# Side-chain swaps in an antibody against an acyl carrier protein

The target is an acyl carrier protein from Actinocrinis sp.: MNARMLTLAPEQREAALREWLVHRLARYLGRLDIDPLVPLAEYGIDSLVALNLYGDVEEELGLPVDVTVVLDYPTVAALAEHLSQQADDSRAQSGTIAPGGTPPRDGRNSERSRP

The starting antibody, with VH and VL each numbered sequentially: VH: EVQLVQSGAEVKKPGESLKISCKGSGYRFNKYLLGWVRQMPGKGLEWMGIIAPAFGNARYSPSFQGQVTISADKSISTAYLQWSSLKASDTAMYYCARVHRHTQAFDFWGQGTLVTVSS VL: DIVMTQSPDSLAVSLGERATINCKSSQSLVDSENQKDNLAWYQQKPGQPPKLLIYWASTRASGVPDRFSGSGSGTDFTLTISSLQAEDVAVYYCQQQLLFSYTFGQGTKVEIK

Here is the predicted structure of the unmutated complex.
């Protein structure tokens, strides 16, 4: 899998990201049956796996992510949805950048909590 | 470019504590695992453990579990190897190394810290 | 724990001749997802830190001369120096990287005969 999946339509992209994440976690955990809806903590994921996974996301997919994102998106399904939305936001900003930009709609970490 | 700079050589007595450091530069320190390796005089390489600096969690080789503490201060891009009570058998060269995310190979190494423990 | 065993412990080879170093793992190092072997080779010259030569059993790291090659799969691996140069005098280590474990072989010293 590579950055090509990020050009898919949103639903197809989210599904591709889910599969990609399952395969990476299976490799890092030595397990075959990662359920995208089960919290990653139940699989014994630790900070070593999390750091490596999010490093892979940044390097292979070109999506800058905070390594703490696992706290907000604790399942493969939630993380894949987040990454799919992040890919849309990144492409929209690079394609048509207006003065001042449009912030994300969801309100979580909406920039107002930063110094 | 990528550099891992370790603290200087140490001469200690048995029973003393010690904390040695490894500072990374030229890369995103908090985005890579970092490993510690021991090399006793005239002997081979032994991995001691690894750390995720962004989280502060470490994993130890079974031979070193409970023998040392690996930690990091991500705000200054520095990892640490620490003993609460040194033994003469801790006399060795200690290396830190960056762990490549995909291959898990140690692709960049520090210069080493010589620790000598003798009465 | 995975045990890594190198052979021979030391090797004397004439300049320009082939040096062959073997490494055996107590269990398969093949990654089930990407089909690559979690095996690296390092060179350590006297008084220097180790240097990565080969990763994924057979891929040369950046800047490593073509005379270094890695081969093998599963549990049996080989490092070959096709034409030994004076600067290749060093100790060579294999290392496994399965599941965040990083065991080294005991090392093989290569000397000029």

Nothing here is measured: all structures and effects on binding are computed predictions.

## Step 1: VH Ala54Phe + VL Glu33Tyr

VH Ala54, in CDR-H2, only grazes target Leu51 and Val67, while VL Glu33, in CDR-L1, rests against target His23 and Arg27. The pair is predicted to bind better and becomes the incumbent, the best design so far. VH Phe54 covers target Val67 and Thr68, and VL Tyr33 stays against His23. The rings probably bury more surface, though neither can be credited alone.

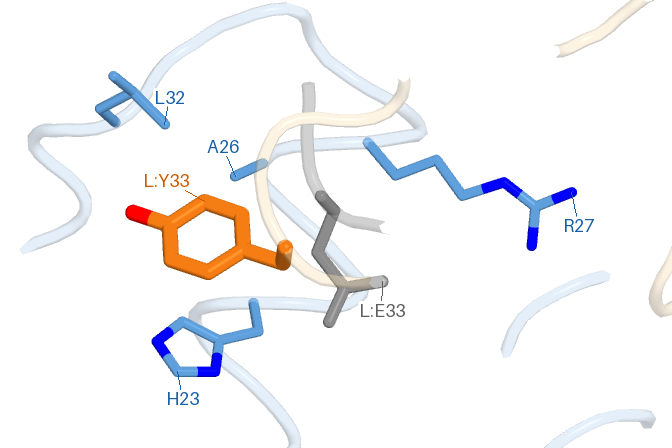
VL Glu33Tyr, with the old side chain gray, the new one orange, and target His23, Ala26, Arg27 and Leu32 blue. Each close-up shows one of several predicted models, with close polar atoms joined by dashes; a bond that most other predictions lack is treated as absent in the text.

## Step 2: VL Asp31Thr

VL Asp31, in CDR-L1, forms a salt bridge with target Arg27. With threonine, the antibody is predicted to bind far worse. No reliable complex emerges, so it is unclear whether the missing charge or threonine's branched shape is responsible.

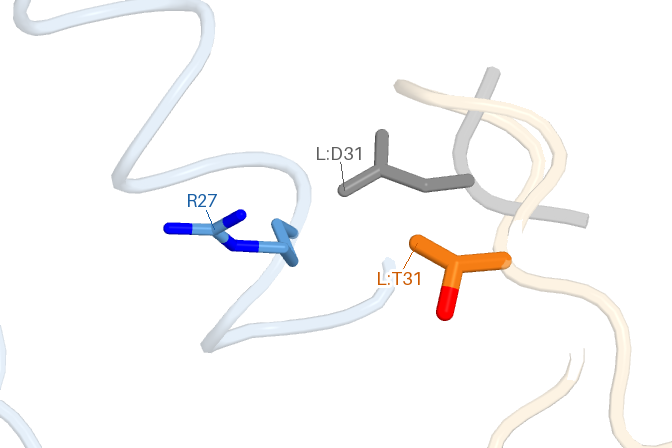
VL Asp31Thr beside target Arg27.

## Step 3: VH Asn57Asp

VH Asn57, in CDR-H2, touches and hydrogen-bonds to target Ser47. The variant is predicted to bind better and takes over as incumbent. Aspartate keeps both interactions, and its charged carboxylate may accept the hydrogen bond more strongly than an amide does.

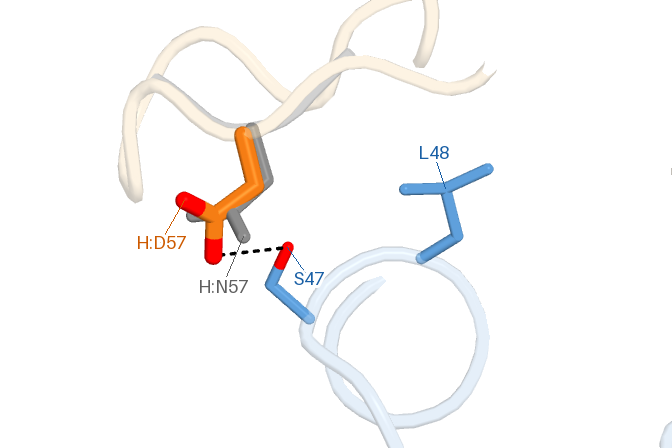
VH Asn57Asp near target Ser47 and Leu48.

## Step 4: VH Lys31Leu

In CDR-H1, VH Lys31 hydrogen-bonds to target Tyr54 and pairs with Glu58. Predicted binding is about the same, so the incumbent stays. Leucine retains only packing against target Tyr54, but new hydrogen bonds elsewhere, including VH Tyr32 to target Glu59, may compensate.

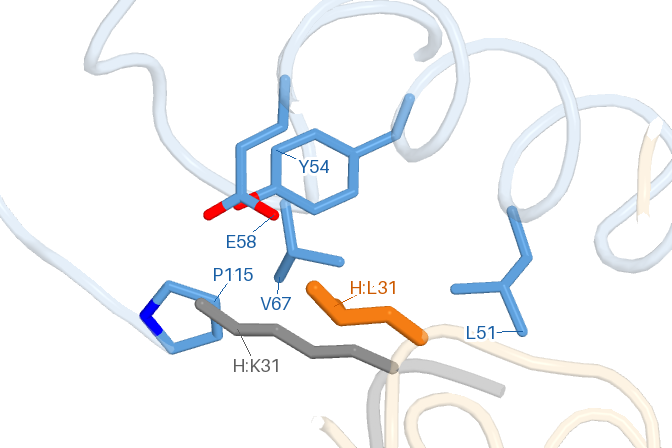
VH Lys31Leu with target Leu51, Tyr54, Glu58 and Val67.

## Step 5: VH His102Glu

VH His102, in CDR-H3, hydrogen-bonds to target Asp56, Glu59 and Glu60, and through its backbone to Arg27. Glutamate is predicted to bind better and is carried forward. Its own contacts do not explain this, since it loses those bonds and approaches the like-charged target Glu60. The benefit may be indirect: VH Arg101 trades its salt bridge to target Glu58 for one to Asp56.

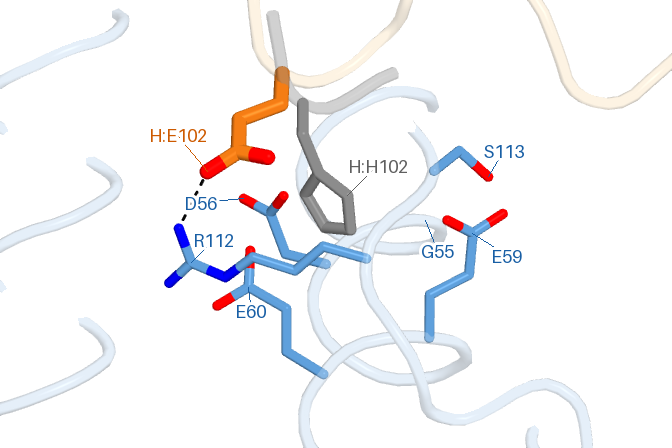
VH His102Glu near target Asp56, Glu59 and Glu60.

## Step 6: VL Phe100Gly

VL Phe100, in CDR-L3, sits against target Tyr28, Leu48, Val49 and Asn52. This design is predicted to bind worse. Glycine makes no lasting contact, and VH Arg101 also loses its hold on target Asp56. Removing the ring probably leaves a largely hydrophobic patch uncovered.

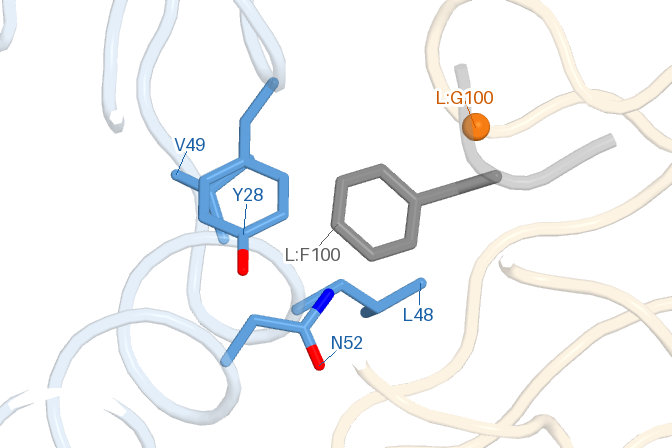
VL Phe100Gly with target Tyr28, Leu48, Val49 and Asn52.

## Step 7: VH Phe54Ser + VH Thr103Tyr + VL Ser62Asn + VL Leu99Phe

VH Phe54 covers target Val67, VH Thr103 and VL Ser62 meet the target's terminal Pro115, and VL Leu99 skims target residues 27 to 30. Together, the swaps are predicted to bind far worse. VH Ser54 scarcely reaches target Val67 and both Pro115 contacts vanish, although VL Phe99 settles against target Gly30. Lost hydrophobic packing is a plausible cause, but no swap is isolated.

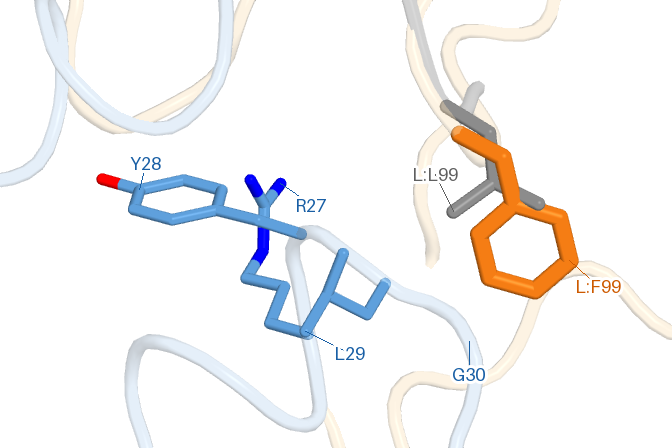
VL Leu99Phe beside target Arg27, Tyr28, Leu29 and Gly30.

## Step 8: VH Asp57Asn + VL Tyr33Asp + VL Ala61Glu + VL Phe100Lys

VH Asp57 bonds to target Ser47, and VL Tyr33 lies on target His23, Ala26 and Leu32. VL Ala61 brushes target Pro115, while VL Phe100 covers the patch around target Leu48. The combination is predicted to bind far worse, with no dependable binding geometry. It undoes step 3 and puts charges where rings met nonpolar surface, either of which could contribute.

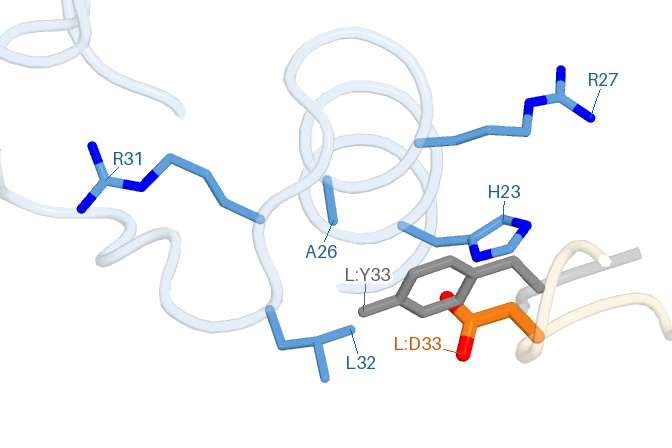
VL Tyr33Asp near target His23, Ala26, Arg27 and Leu32.

## Step 9: VH Lys31Leu

This swap returns, now alongside VH Glu102, and again replaces a lysine bonded to target Tyr54 and Glu58. The model predicts essentially unchanged binding, and the incumbent keeps its lysine. Leucine now lies along target Gly55, Glu58 and Glu59, suggesting that packing can roughly offset the lost polar bonds.

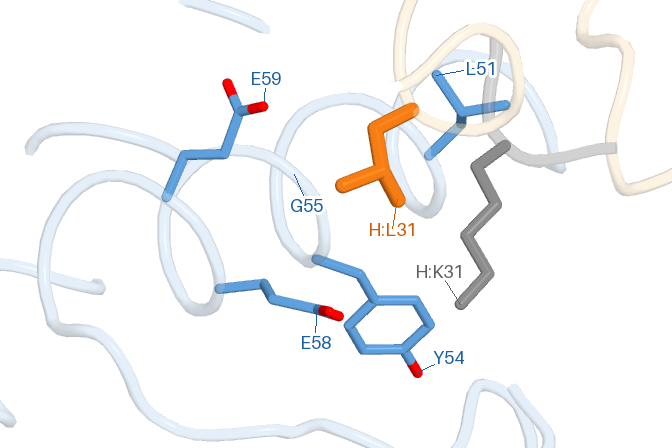
VH Lys31Leu with target Tyr54, Gly55, Glu58 and Glu59.

## Step 10: VH Lys31Leu + VH Phe54Leu + VL Asp31Ala + VL Asp37Asn

VH Lys31 holds target Tyr54 and Glu58, VH Phe54 touches target Val67, and VL Asp31 pairs with target Arg27. VL Asp37 has no persistent partner. The result is predicted to bind better, and all four swaps enter the incumbent.

VH Leu31 packs as in step 9, VH Leu54 reaches both target Tyr54 and Val67, and neither new VL residue keeps steady contact. Since VH Lys31Leu alone was neutral, the gain presumably needs at least one of its companions. The VL Asp31 salt bridge proves dispensable here, which cautions against blaming step 2 on charge alone.

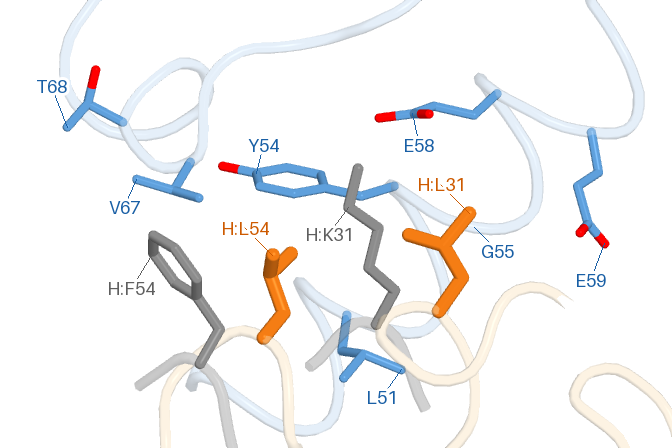
VH Lys31Leu + VH Phe54Leu near target Tyr54, Gly55, Glu58, Glu59 and Val67.

## Step 11: VH Leu54Met

VH Leu54 contacts target Tyr54 and Val67. Methionine is predicted to bind about equally well, so leucine remains. It meets the same residues, suggesting that hydrophobic bulk matters more here than exact shape.

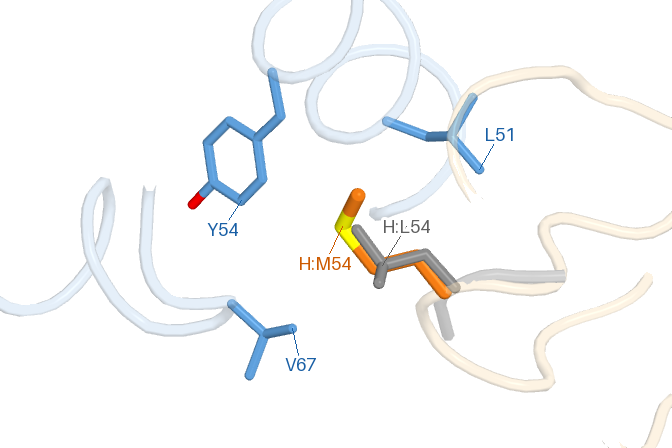
VH Leu54Met with target Leu51, Tyr54 and Val67.

## Step 12: VH Arg101Lys

From CDR-H3, VH Arg101 lies against target Asn52 and Gly55, hydrogen-bonds to the Gly55 backbone, and forms salt bridges with Asp56 and Glu59. The lysine version is predicted to bind far worse. It keeps only the Gly55 packing and the Glu59 bridge. Charge alone seems insufficient: arginine's broad guanidinium group can engage more partners at once than lysine's amine.

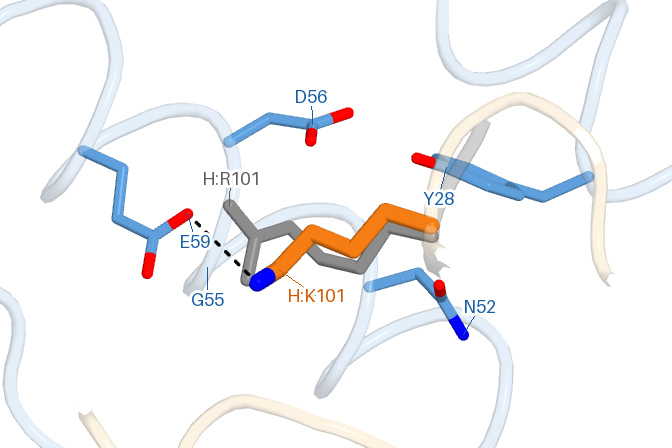
VH Arg101Lys near target Asn52, Gly55, Asp56 and Glu59.

## Step 13: VH Pro53Val + VH Phe55Tyr + VH Asp57Tyr + VH Arg59Glu

All these sit in CDR-H2. VH Pro53 grazes target Leu51, and VH Phe55 covers target Ser47, Ala50, Leu51 and Tyr54. VH Asp57 bonds to target Ser47, and VH Arg59 pairs with target Asp46. The altered loop is predicted to bind far worse. Both tyrosines still pack, but the Ser47 hydrogen bond is gone and VH Glu59 faces the like charge of target Asp46. These polar changes are likely culprits, though untested separately.

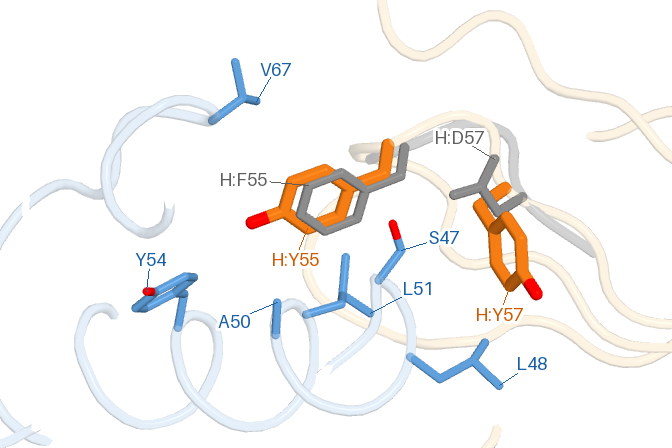
VH Phe55Tyr + VH Asp57Tyr with target Ser47, Leu48, Ala50 and Leu51.

## Step 14: VH Tyr32Asn + VH Asp57Gln + VH Gln104His + VL Phe100Ile

VH Tyr32, Asp57 and Gln104 hydrogen-bond to target Glu59, Ser47 and Asn52, respectively, while VL Phe100 touches target Leu48 and Val49. This set is predicted to bind far worse. The model finds no trustworthy complex, so new contacts cannot be read. Changing the reach of several hydrogen-bonding groups at once may be too disruptive.

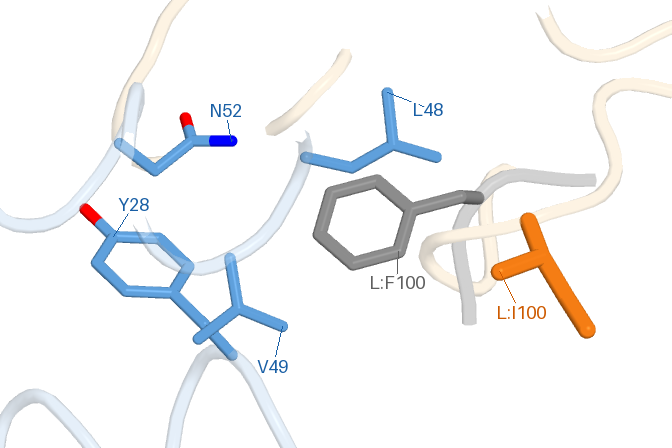
VL Phe100Ile, overlaid on the earlier design's pose, with target Tyr28, Leu48, Val49 and Asn52.

## Step 15: VH Arg101Asn

VH Arg101 spans target Asn52, Gly55, Asp56 and Glu59. With asparagine there, the design is predicted to bind far worse. The new residue touches target Gly55 and makes a backbone hydrogen bond to Asn52, but forms no salt bridge. Taken with step 12, this suggests the site needs both arginine's charge and its shape.

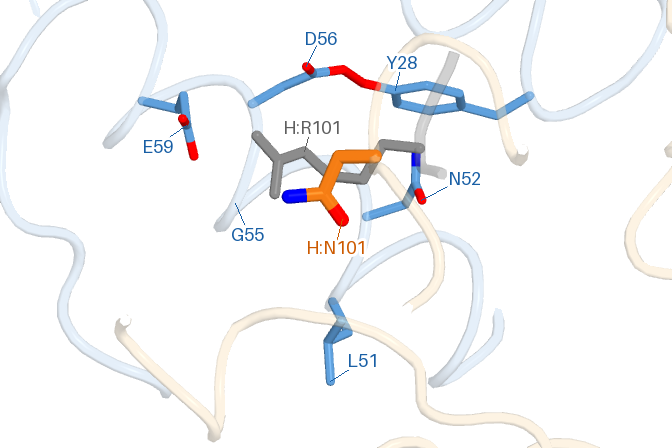
VH Arg101Asn near target Asn52, Gly55, Asp56 and Glu59.

## Step 16: VH Phe55Leu + VL Ser32Pro + VL Tyr33Ile + VL Phe100Trp

VH Phe55 covers target Ser47, Ala50, Leu51 and Tyr54, and VL Ser32 touches target Leu32. VL Tyr33 lies on target His23, Ala26 and Arg27, hydrogen-bonding to the last, and VL Phe100 meets target Leu48 and Val49. The variant is predicted to bind worse. VH Leu55 gives up target Ala50 and Tyr54 for Val67, VL Pro32 keeps its contact, and VL Ile33 loses the hydrogen bond. VL Trp100 extends to target Tyr28 and Asn52, but any benefit is apparently outweighed.

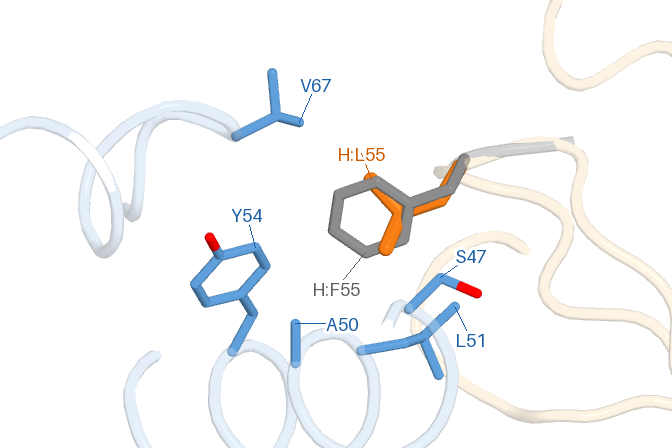
VH Phe55Leu with target Ser47, Ala50, Leu51, Tyr54 and Val67.

## What the target wants from a binder

The best design is the incumbent from step 10, predicted to bind far better than the start, with a confidently modelled interface. It carries VH Lys31Leu + VH Ala54Leu + VH Asn57Asp + VH His102Glu + VL Asp31Ala + VL Glu33Tyr + VL Asp37Asn.

Its sequence is: VH: EVQLVQSGAEVKKPGESLKISCKGSGYRFNLYLLGWVRQMPGKGLEWMGIIAPLFGDARYSPSFQGQVTISADKSISTAYLQWSSLKASDTAMYYCARVHRETQAFDFWGQGTLVTVSS VL: DIVMTQSPDSLAVSLGERATINCKSSQSLVASYNQKNNLAWYQQKPGQPPKLLIYWASTRASGVPDRFSGSGSGTDFTLTISSLQAEDVAVYYCQQQLLFSYTFGQGTKVEIK

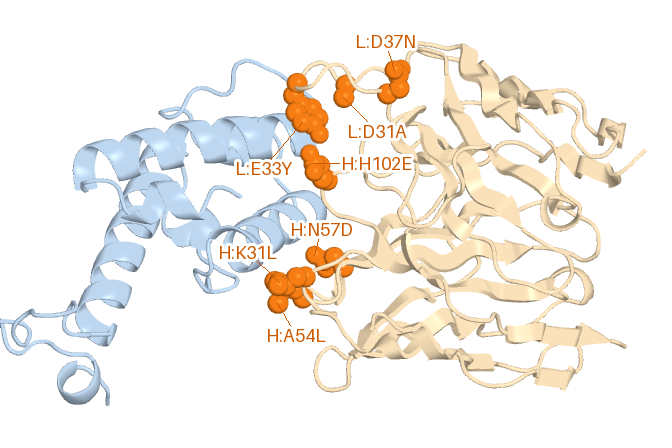
The final complex, with the target pale blue, the antibody pale orange and side chains that differ from the start as orange spheres.

The predictions favor hydrophobic cover for the target's helical face: VL Phe100 on Leu48 and Val49, VH Phe55 on Ala50 and Leu51, and leucine or methionine at VH 54 against Tyr54 and Val67. VH 31 tolerates lysine or leucine.

Around this core, they favor arginine at VH 101 for target Asp56 and Glu59, aspartate at VH 57 for target Ser47, and glutamate at VH 102, which in the final model pairs with target Arg27. VH Arg59 opposite target Asp46 and VL Tyr33 beside target His23 and Arg27 also look worth keeping, although that evidence comes only from combined swaps.

They argue against replacing VH Arg101, even with lysine, removing the ring at VL 100, or placing threonine at VL 31. Less certainly, they also disfavor an acid facing target Asp46 and charged side chains on the hydrophobic patches.